Designing a Minibinder Against a BrnT Family Toxin

The surface this binder covers on its target, a bacterial BrnT family toxin, is a stretch of beta sheet with neighboring loops and a C-terminal helix. Hydrophobic side chains lie among acidic ones here, and exposed backbone offers hydrogen bonds. The 93-residue binder meets this surface mainly through helices 1, 3 and 4. All structures and outcomes here are computed, not measured.

Target sequence: MLSFAWDDRKAAANLAKHGVGFTEATEAFHDPYGVELIDDRFDYGEDRFIIIAMARNRCLTVAYAESNDAVRLISARPSTRTEQDAYFKAQG

Starting binder: SPAFRIGVNRAKLATYEAFVRDNGIDDPEIADLLAQLRVLMARLDEQQARGAADAEIAATAQEFEDIARPLQKLLREKLPDFFDFFDRHMGNN

Co-folded model of the target and the binder:
């Protein structure tokens, strides 16, 4: 069972900026075909990851960290065309 | 959880395999790192099947991730269009 955590103020900002609620973003983690990458753009002082996966209605790109057996959501947005292409190519 | 971490690492390996396959990457260093990841993934699968202790799984998963990081950096060099585009659109939240 996956547990999710997030900062409510960041969830509200993410919804305003990207049109994606963090509750919808949690659905991406149940897609067995999700594309997984390390978020190695910066030294965040913690390990961060990215999943590109289908939520119920659309492909989302979700940045997250794992801590104490919980998935901490950092940001979520609709996937770009390039990311969607990677997602569908991975399915073969 | 250990099952989640195993699943995430399996997805990373599949992602890297697809990038190499779909872009015709023929780089011996990338191939060597992928071979190492395949060995570690098989070990994670064996550990999961026999119900290995969480600490044992965590150590193997960490080994996997320590190899995946340099592999992903090499893939960035081979696939600048994907990774530059991805970086520009990843969250600044």
């Amino acid at each position: 069972m996956l547990s999710f955590a997030w900062d409510d103020r960041k969830a509200a900002a993410n919804l305003a900026k990207h049109g994606v609620g963090f509750t919808e973003a949690t659905e991406a983690f149940h897609d067995p075909y999700g594309v997984e990458l390390i978020d190695d753009r910066f030294d965040y002082g913690e390990d961060r990851f990215i999943i590109i996966a289908m939520a119920r209605n659309r492909c989302l790109t979700v940045a997250y960290a794992e801590s104490n057996d919980a998935v901490r959501l950092i940001s979520a947005r609709p996937s770009t065309r390039t990311e969607q292409d990677a997602y569908f190519k991975a399915q073969g | 959880s250990p099952a989640f971490r195993i699943g995430v690492n399996r997805a990373k390996l599949a992602t890297y395999e697809a990038f190499v396959r779909d872009n015709g990457i023929d780089d011996p260093e990338i191939a060597d790192l992928l071979a190492q990841l395949r060995v570690l993934m098989a070990r994670l699968d064996e550990q999961q099947a026999r119900g290995a202790a969480d600490a044992e799984i965590a150590a193997t998963a960490q080994e996997f991730e320590d190899i995946a990081r340099p592999l992903q950096k090499l893939l960035r060099e081979k696939l600048p269009d994907f990774f530059d585009f991805f970086d520009r659109h990843m969250g600044n939240n």

Each step makes one or two replacements in the parent sequence, meaning the best design so far, and is judged against it. Target residues are always marked as such; all others belong to the binder.

1. The first variant modeled is A11F+N92P, and it appears to impair binding severely. In the parent, A11 on helix 1 sits against target E36, while N92 in the tail only grazes target K17. The variant has no reliable placement on the target. A phenyl ring may not fit where alanine does, although proline could also contribute by restricting the tail.

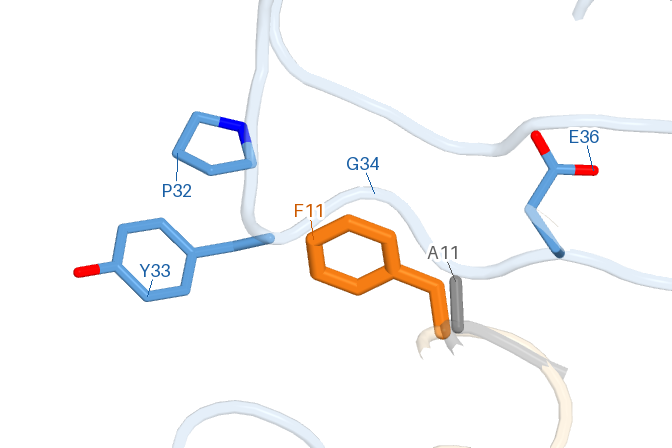
A11F laid onto the parent's pose, with the old side chain gray, the new one orange, and target P32, Y33, G34 and E36 blue. Each close-up shows one of several predicted models, with close polar atoms joined by dashes; the text counts only contacts that most of the models share.

2. The F19Y+H89W variant is one to drop, with much weaker predicted binding. Position 19 on helix 1 moves from target L37 to target A86 and K89. On helix 4, W89 rests against target R77 but lacks H89's backbone hydrogen bond to it and contact with target T80. The whole binder shifts, and new salt bridges elsewhere apparently fail to repay the lost packing.

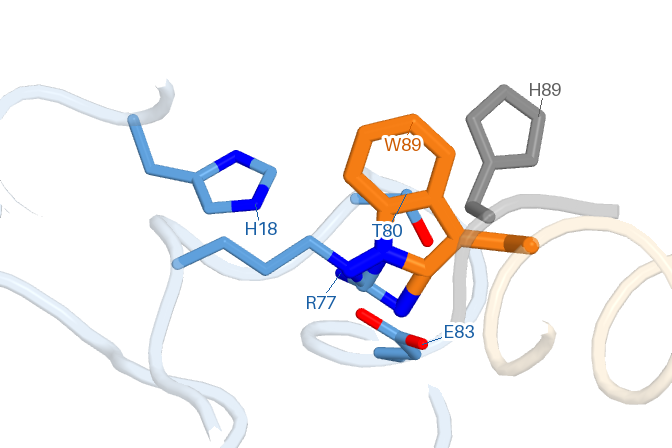
H89W beside target H18, R77, T80 and E83.

3. V8R+A14R yields a binder predicted to grip far more firmly, and it becomes the parent sequence. Both positions lie on helix 1. R8 keeps valine's contact with target E36, reaches target F49 and forms a salt bridge with target E66. Where A14 has no lasting contact, R14 lies against target Y33 and hydrogen-bonds to the backbone of target P32 and G34. Arginine's length and hydrogen-bond donors plausibly suit both sites, but their contributions cannot be separated.

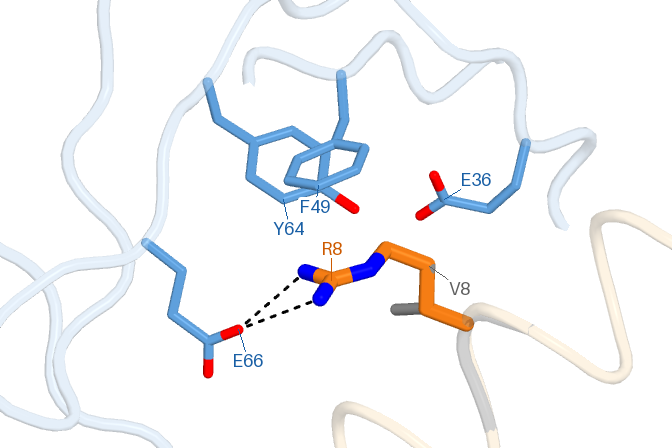
V8R among target E36, F49, Y64 and E66.

4. With R69Q+F82M, predicted binding suffers greatly. R69 on helix 3 leans on target I38 and pairs with target D47, whereas neutral glutamine loses the salt bridge and hardly reaches the isoleucine. On helix 4, methionine holds none of F82's contacts with target L37, T82 and A86. Either loss could matter.

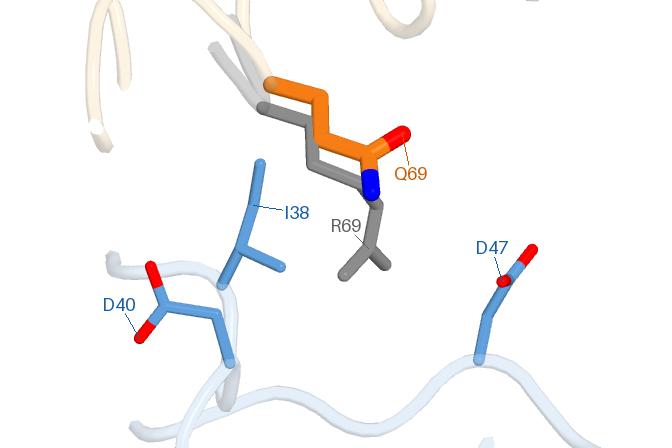
R69Q near target I38, D40 and D47.

5. F86Y likely makes a poorer binder than the parent sequence, according to the prediction. F86 on helix 4 touches target I50 and E83, and tyrosine keeps only the first. The salt bridge from binder K73 to target D40 also disappears. The added hydroxyl may be awkward to accommodate in this partly hydrophobic site.

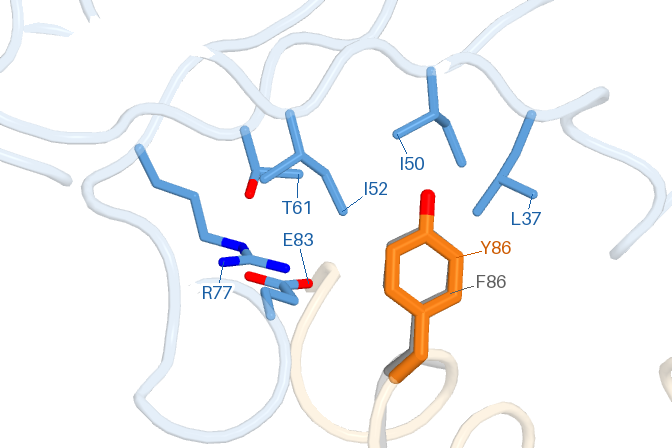
F86Y with target L37, I50, I52 and E83.

6. The modeled grip of the K12R+F19W variant loosens sharply. These helix 1 positions keep their partners, target I38 and L37 respectively, but other contacts give way. T15 and R21 lose hydrogen bonds to the backbone of target E36 and K89, and F82 leaves target L37. The larger side chains may be crowding their neighbors out of position.

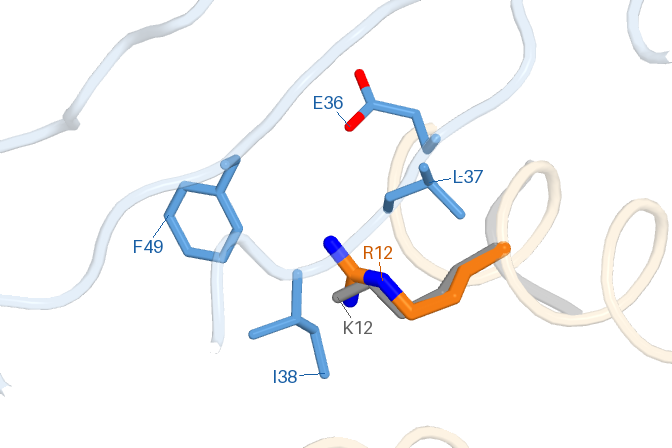
K12R beside target E36, L37, I38 and F49.

7. Modeled next is T15Y+R76H, which appears to weaken binding greatly. In the parent, T15 on helix 1 nestles against target V35 and L37 and hydrogen-bonds to the backbone of target E36, while R76 on helix 3 pairs with target D40. No dependable pose emerges for the variant. Tyrosine may be too large for threonine's place, and the shorter, mostly neutral histidine is unlikely to preserve the salt bridge.

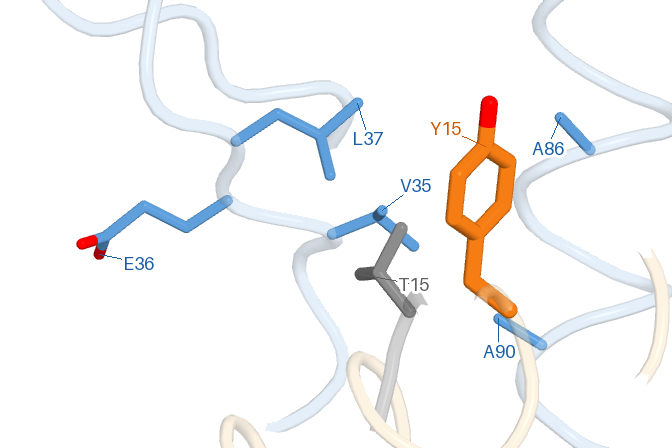
T15Y with target V35, E36, L37, A86 and A90.

8. The T15S+M90K variant is set aside, as it is predicted to bind far worse. Serine retains the hydrogen bond to target E36 but, lacking threonine's methyl group, loses target L37. On helix 4, lysine gives up M90's contact with target I50 and puts a positive charge beside target R41. Lost hydrophobic packing and charge repulsion are both plausible causes.

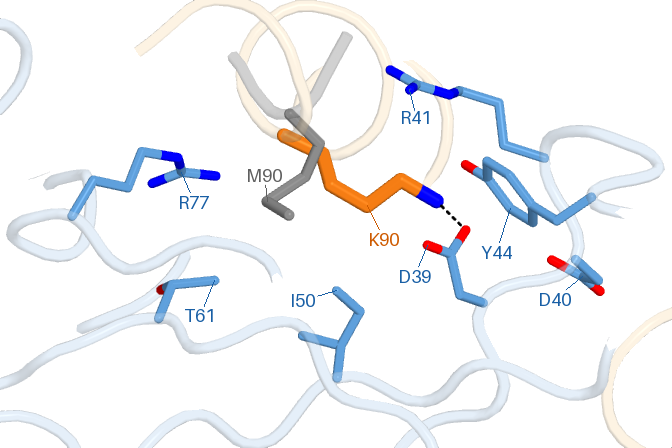
M90K among target R41, I50, T61 and R77.

9. Y16F+F86V gives a binder expected to grip about as firmly as the parent sequence, which stays in place. Y16 on helix 1 only brushes target L37 and I38, so phenylalanine has little to lose. V86 keeps target E83 but loses target I50, while H89 and M90 gain packing against target R77 and A63. These gains may offset the smaller side chain.

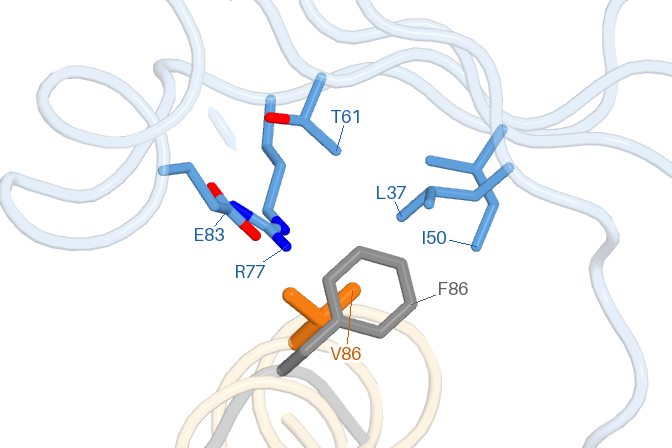
F86V with target L37, I50 and E83.

10. In the case of F4I, computed binding suffers. F4, near the start of helix 1, sits among target L2, F29, Y64, E66 and V71, and isoleucine reaches only target L2. Binder S1 and R8 also lose their polar links to target E66. A broad, flat ring seems to fill this largely hydrophobic pocket better than a compact, branched chain.

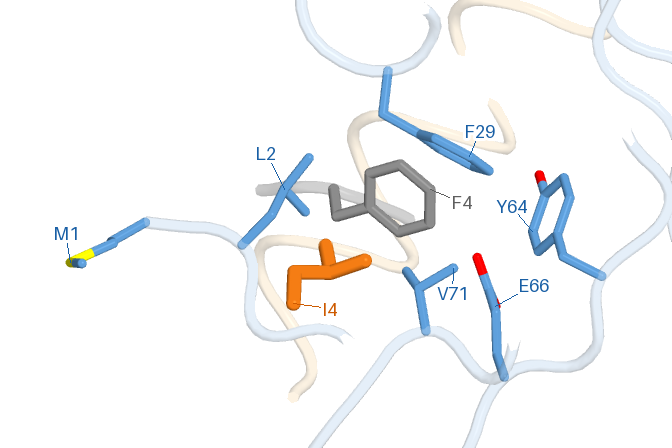
F4I among target L2, F29, Y64, E66 and V71.

11. With F86L, the prediction is a better binder, and the replacement is carried forward. Leucine preserves contact with both target I50 and E83, while Q72 gains target L37 and M90 gains target A63. Taken with the tyrosine and valine variants, this suggests that leucine is long enough to span the site yet small enough to let its neighbors settle closer.

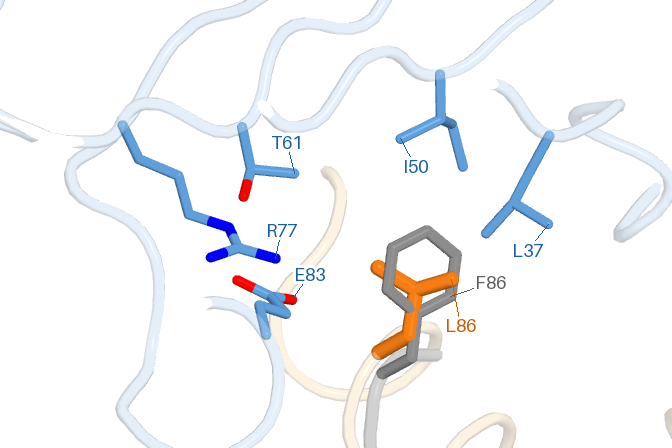
F86L with target L37, I50, T61, R77 and E83.

12. The predicted hold of the F4Y+K73F variant loosens greatly. Y4 retains target L2 and V71 but loses target F29, Y64 and E66, perhaps because the pocket has no good place for a hydroxyl. On helix 3, K73 lightly touches target D40, whereas phenylalanine finds no stable partner. Neighboring Q72 also loses its hydrogen bond to that aspartate, so both sites may contribute.

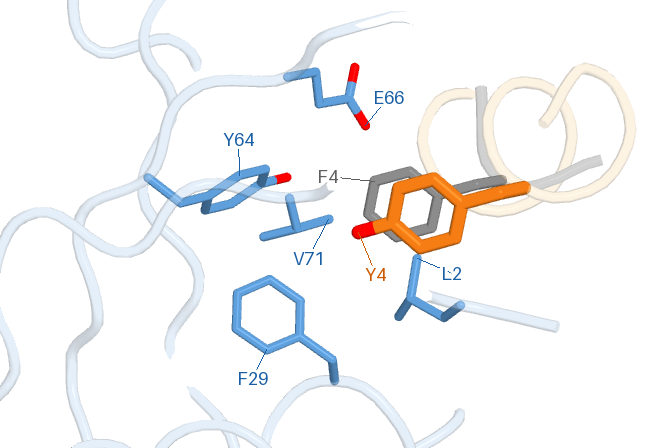
F4Y among target L2, F29, Y64, E66 and V71.

13. Here the model carries L86W+G91Q, which appears to impair binding. Tryptophan keeps target I50 and trades target E83 for target L37, while position 91 in the tail makes only glancing contact before and after. H89 loses its backbone hydrogen bond to target R77, and M90 leaves target A63. This fits the idea that bulk at position 86 displaces helix 4, though G91Q may share the cost.

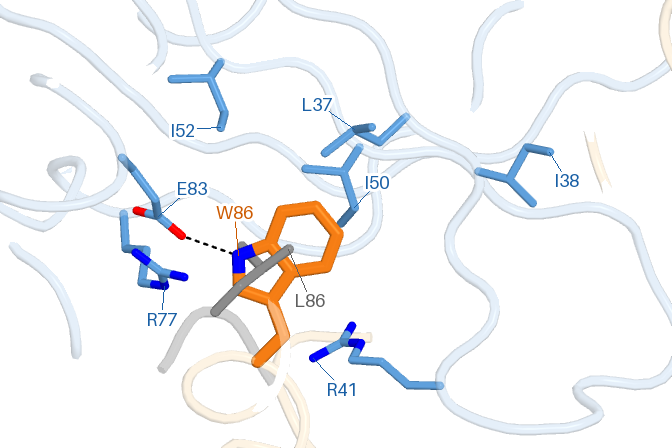
L86W with target L37, I50, R77 and E83.

14. The N92L variant brings no real gain or loss in predicted binding and is not kept. This tail position exchanges a backbone hydrogen bond to target K17 for packing against target R41, F42 and Y44. The two arrangements may be worth about the same, or contacts from a flexible end may count for little.

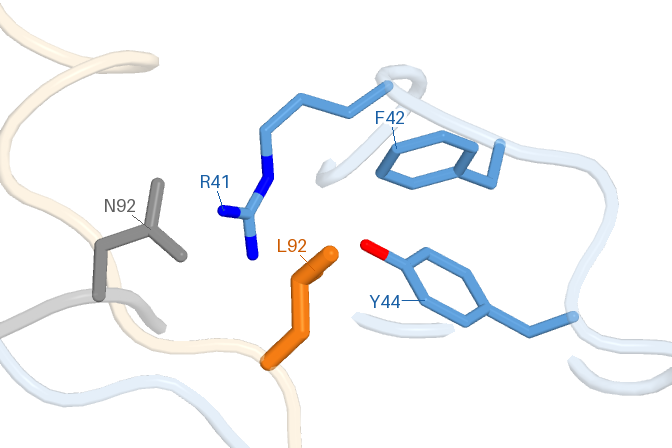
N92L near target R41, F42 and Y44, with the old binder laid onto the new pose.

15. R8K+H89V yields a binder computed to grip less firmly than the parent sequence. Lysine preserves the salt bridge with target E66 but touches target Y64 in place of target F49. Valine sits against target R77 and T80 without H89's backbone hydrogen bond. That bond also vanishes in steps 2 and 13, which suggests it is useful, although no step tests it alone.

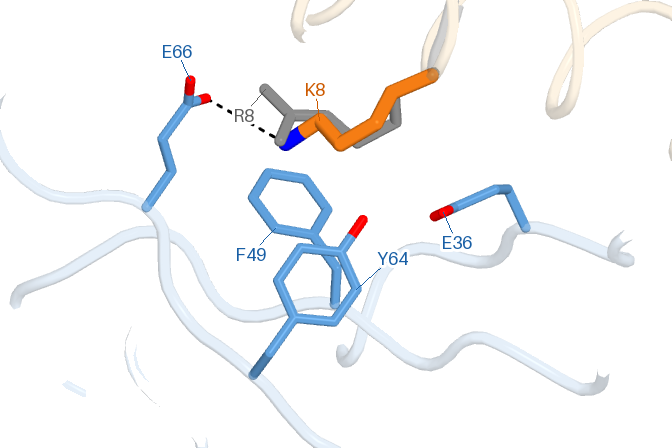
R8K among target E36, F49, Y64 and E66.

16. As for R76Y+N93Y, modeled binding suffers heavily. Tyrosine cannot reproduce R76's salt bridge with target D40, while the terminal N93 only skims target K17 and H18 in the parent. The variant's placement is too uncertain to show new contacts. As in step 7, removing R76 is a reasonable suspect, but a second replacement again clouds the reading.

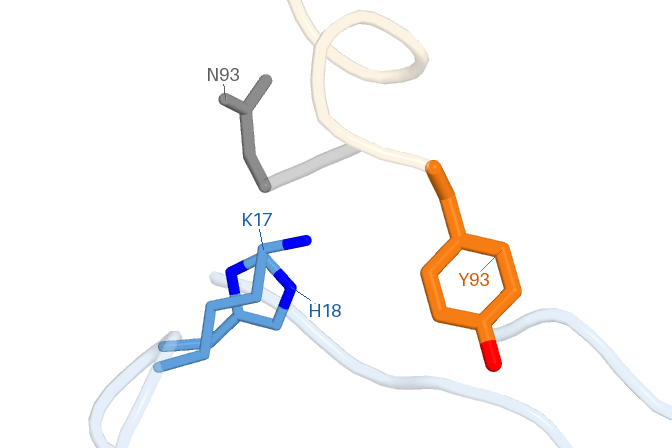
N93Y laid onto the parent's pose, beside target K17 and H18.

17. K12M+R69L is predicted to be on par with the parent sequence, which is retained. Methionine keeps K12's contacts with target E36 and I38 and adds target F49. Leucine stays on target I38 but gives up the salt bridge with target D47. That bridge therefore seems dispensable, at least when nearby hydrophobic packing is maintained or extended.

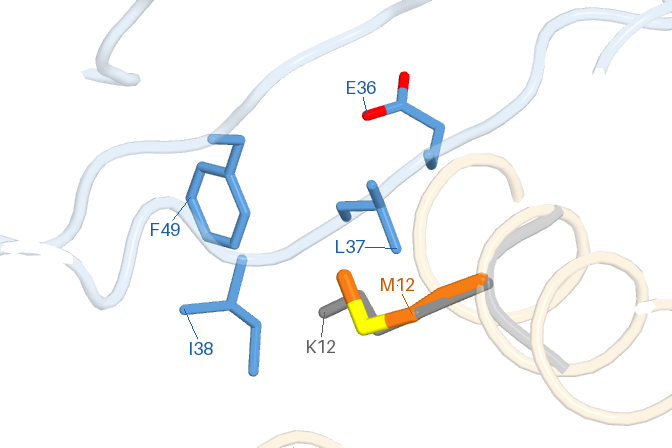
K12M beside target E36, L37, I38 and F49.

18. The predicted grip of the D22N+F85D variant tightens, making it the new parent sequence. On helix 1, D22's faint contact gives way to N22 resting on target K89 and hydrogen-bonding to its backbone; an amide can donate such a bond where a carboxylate cannot. On helix 4, D85 keeps contact with target T80 and T82 and adds a hydrogen bond to the former, despite the like charge of target E83 nearby. Either new bond could explain the gain, as could F82's new contact with target I52.

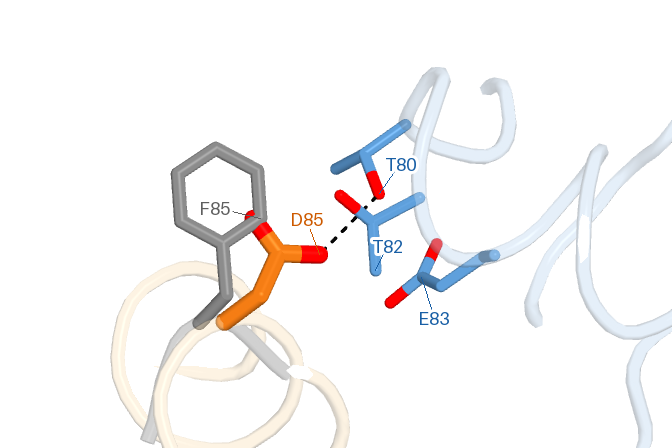
F85D beside target T80, T82 and E83.

19. When K12L+M90I is modeled, binding appears essentially unaffected, and the parent sequence stands. L12 keeps target E36 and I38 and adds target L37. I90 keeps target R41 and I50 but loses target A63. The changes may balance, and position 12 again seems not to need a charge.

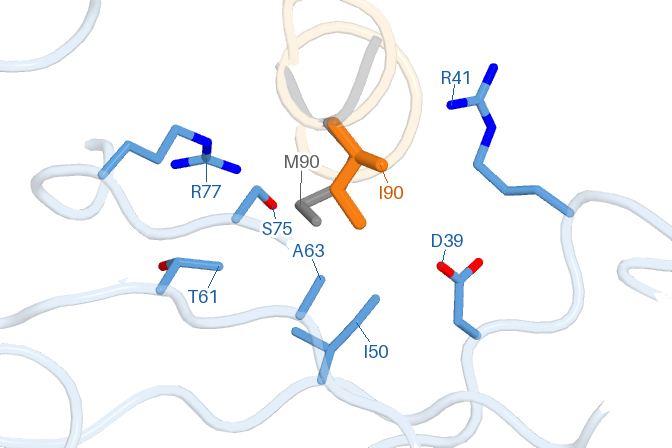
M90I among target R41, I50, T61 and A63.

The best design overall is the one from step 18. It carries V8R+A14R+D22N+F85D+F86L and is predicted to bind far better than the starting binder, with a confidently modeled interface.

Final binder: SPAFRIGRNRAKLRTYEAFVRNNGIDDPEIADLLAQLRVLMARLDEQQARGAADAEIAATAQEFEDIARPLQKLLREKLPDFFDDLDRHMGNN

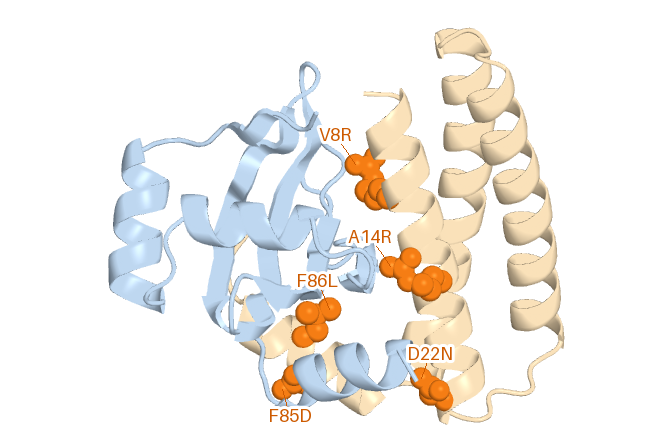
The final complex, with the target pale blue, the binder pale orange, and side chains that differ from the start as orange spheres.

The predictions favor a binder that covers the target's hydrophobic patches with closely sized side chains and surrounds them with polar bonds. On helix 1, that means phenylalanine at position 4 for the pocket around target F29 and Y64, and the arginine pair at 8 and 14 for target E66 and the backbone around target Y33. Small A11 and T15, along with F19, are best retained along target V35 to L37, though the evidence comes from paired replacements. Position 12 appears to accept lysine or an aliphatic chain.

On helix 3, the favored designs keep position 69 against target I38 and present Q72, K73 and R76 to target D40. On helix 4, they combine F82, a medium aliphatic residue such as leucine at 86, H89, and a hydrophobic residue at 90 near target I50. N22 and D85, favored as a pair, add hydrogen bonds at the rim. The predictions argue against extra bulk at 11, 15 and 19, tyrosine or tryptophan at 86, isoleucine or tyrosine at 4, lysine at 90, and removing the positive charge at 76.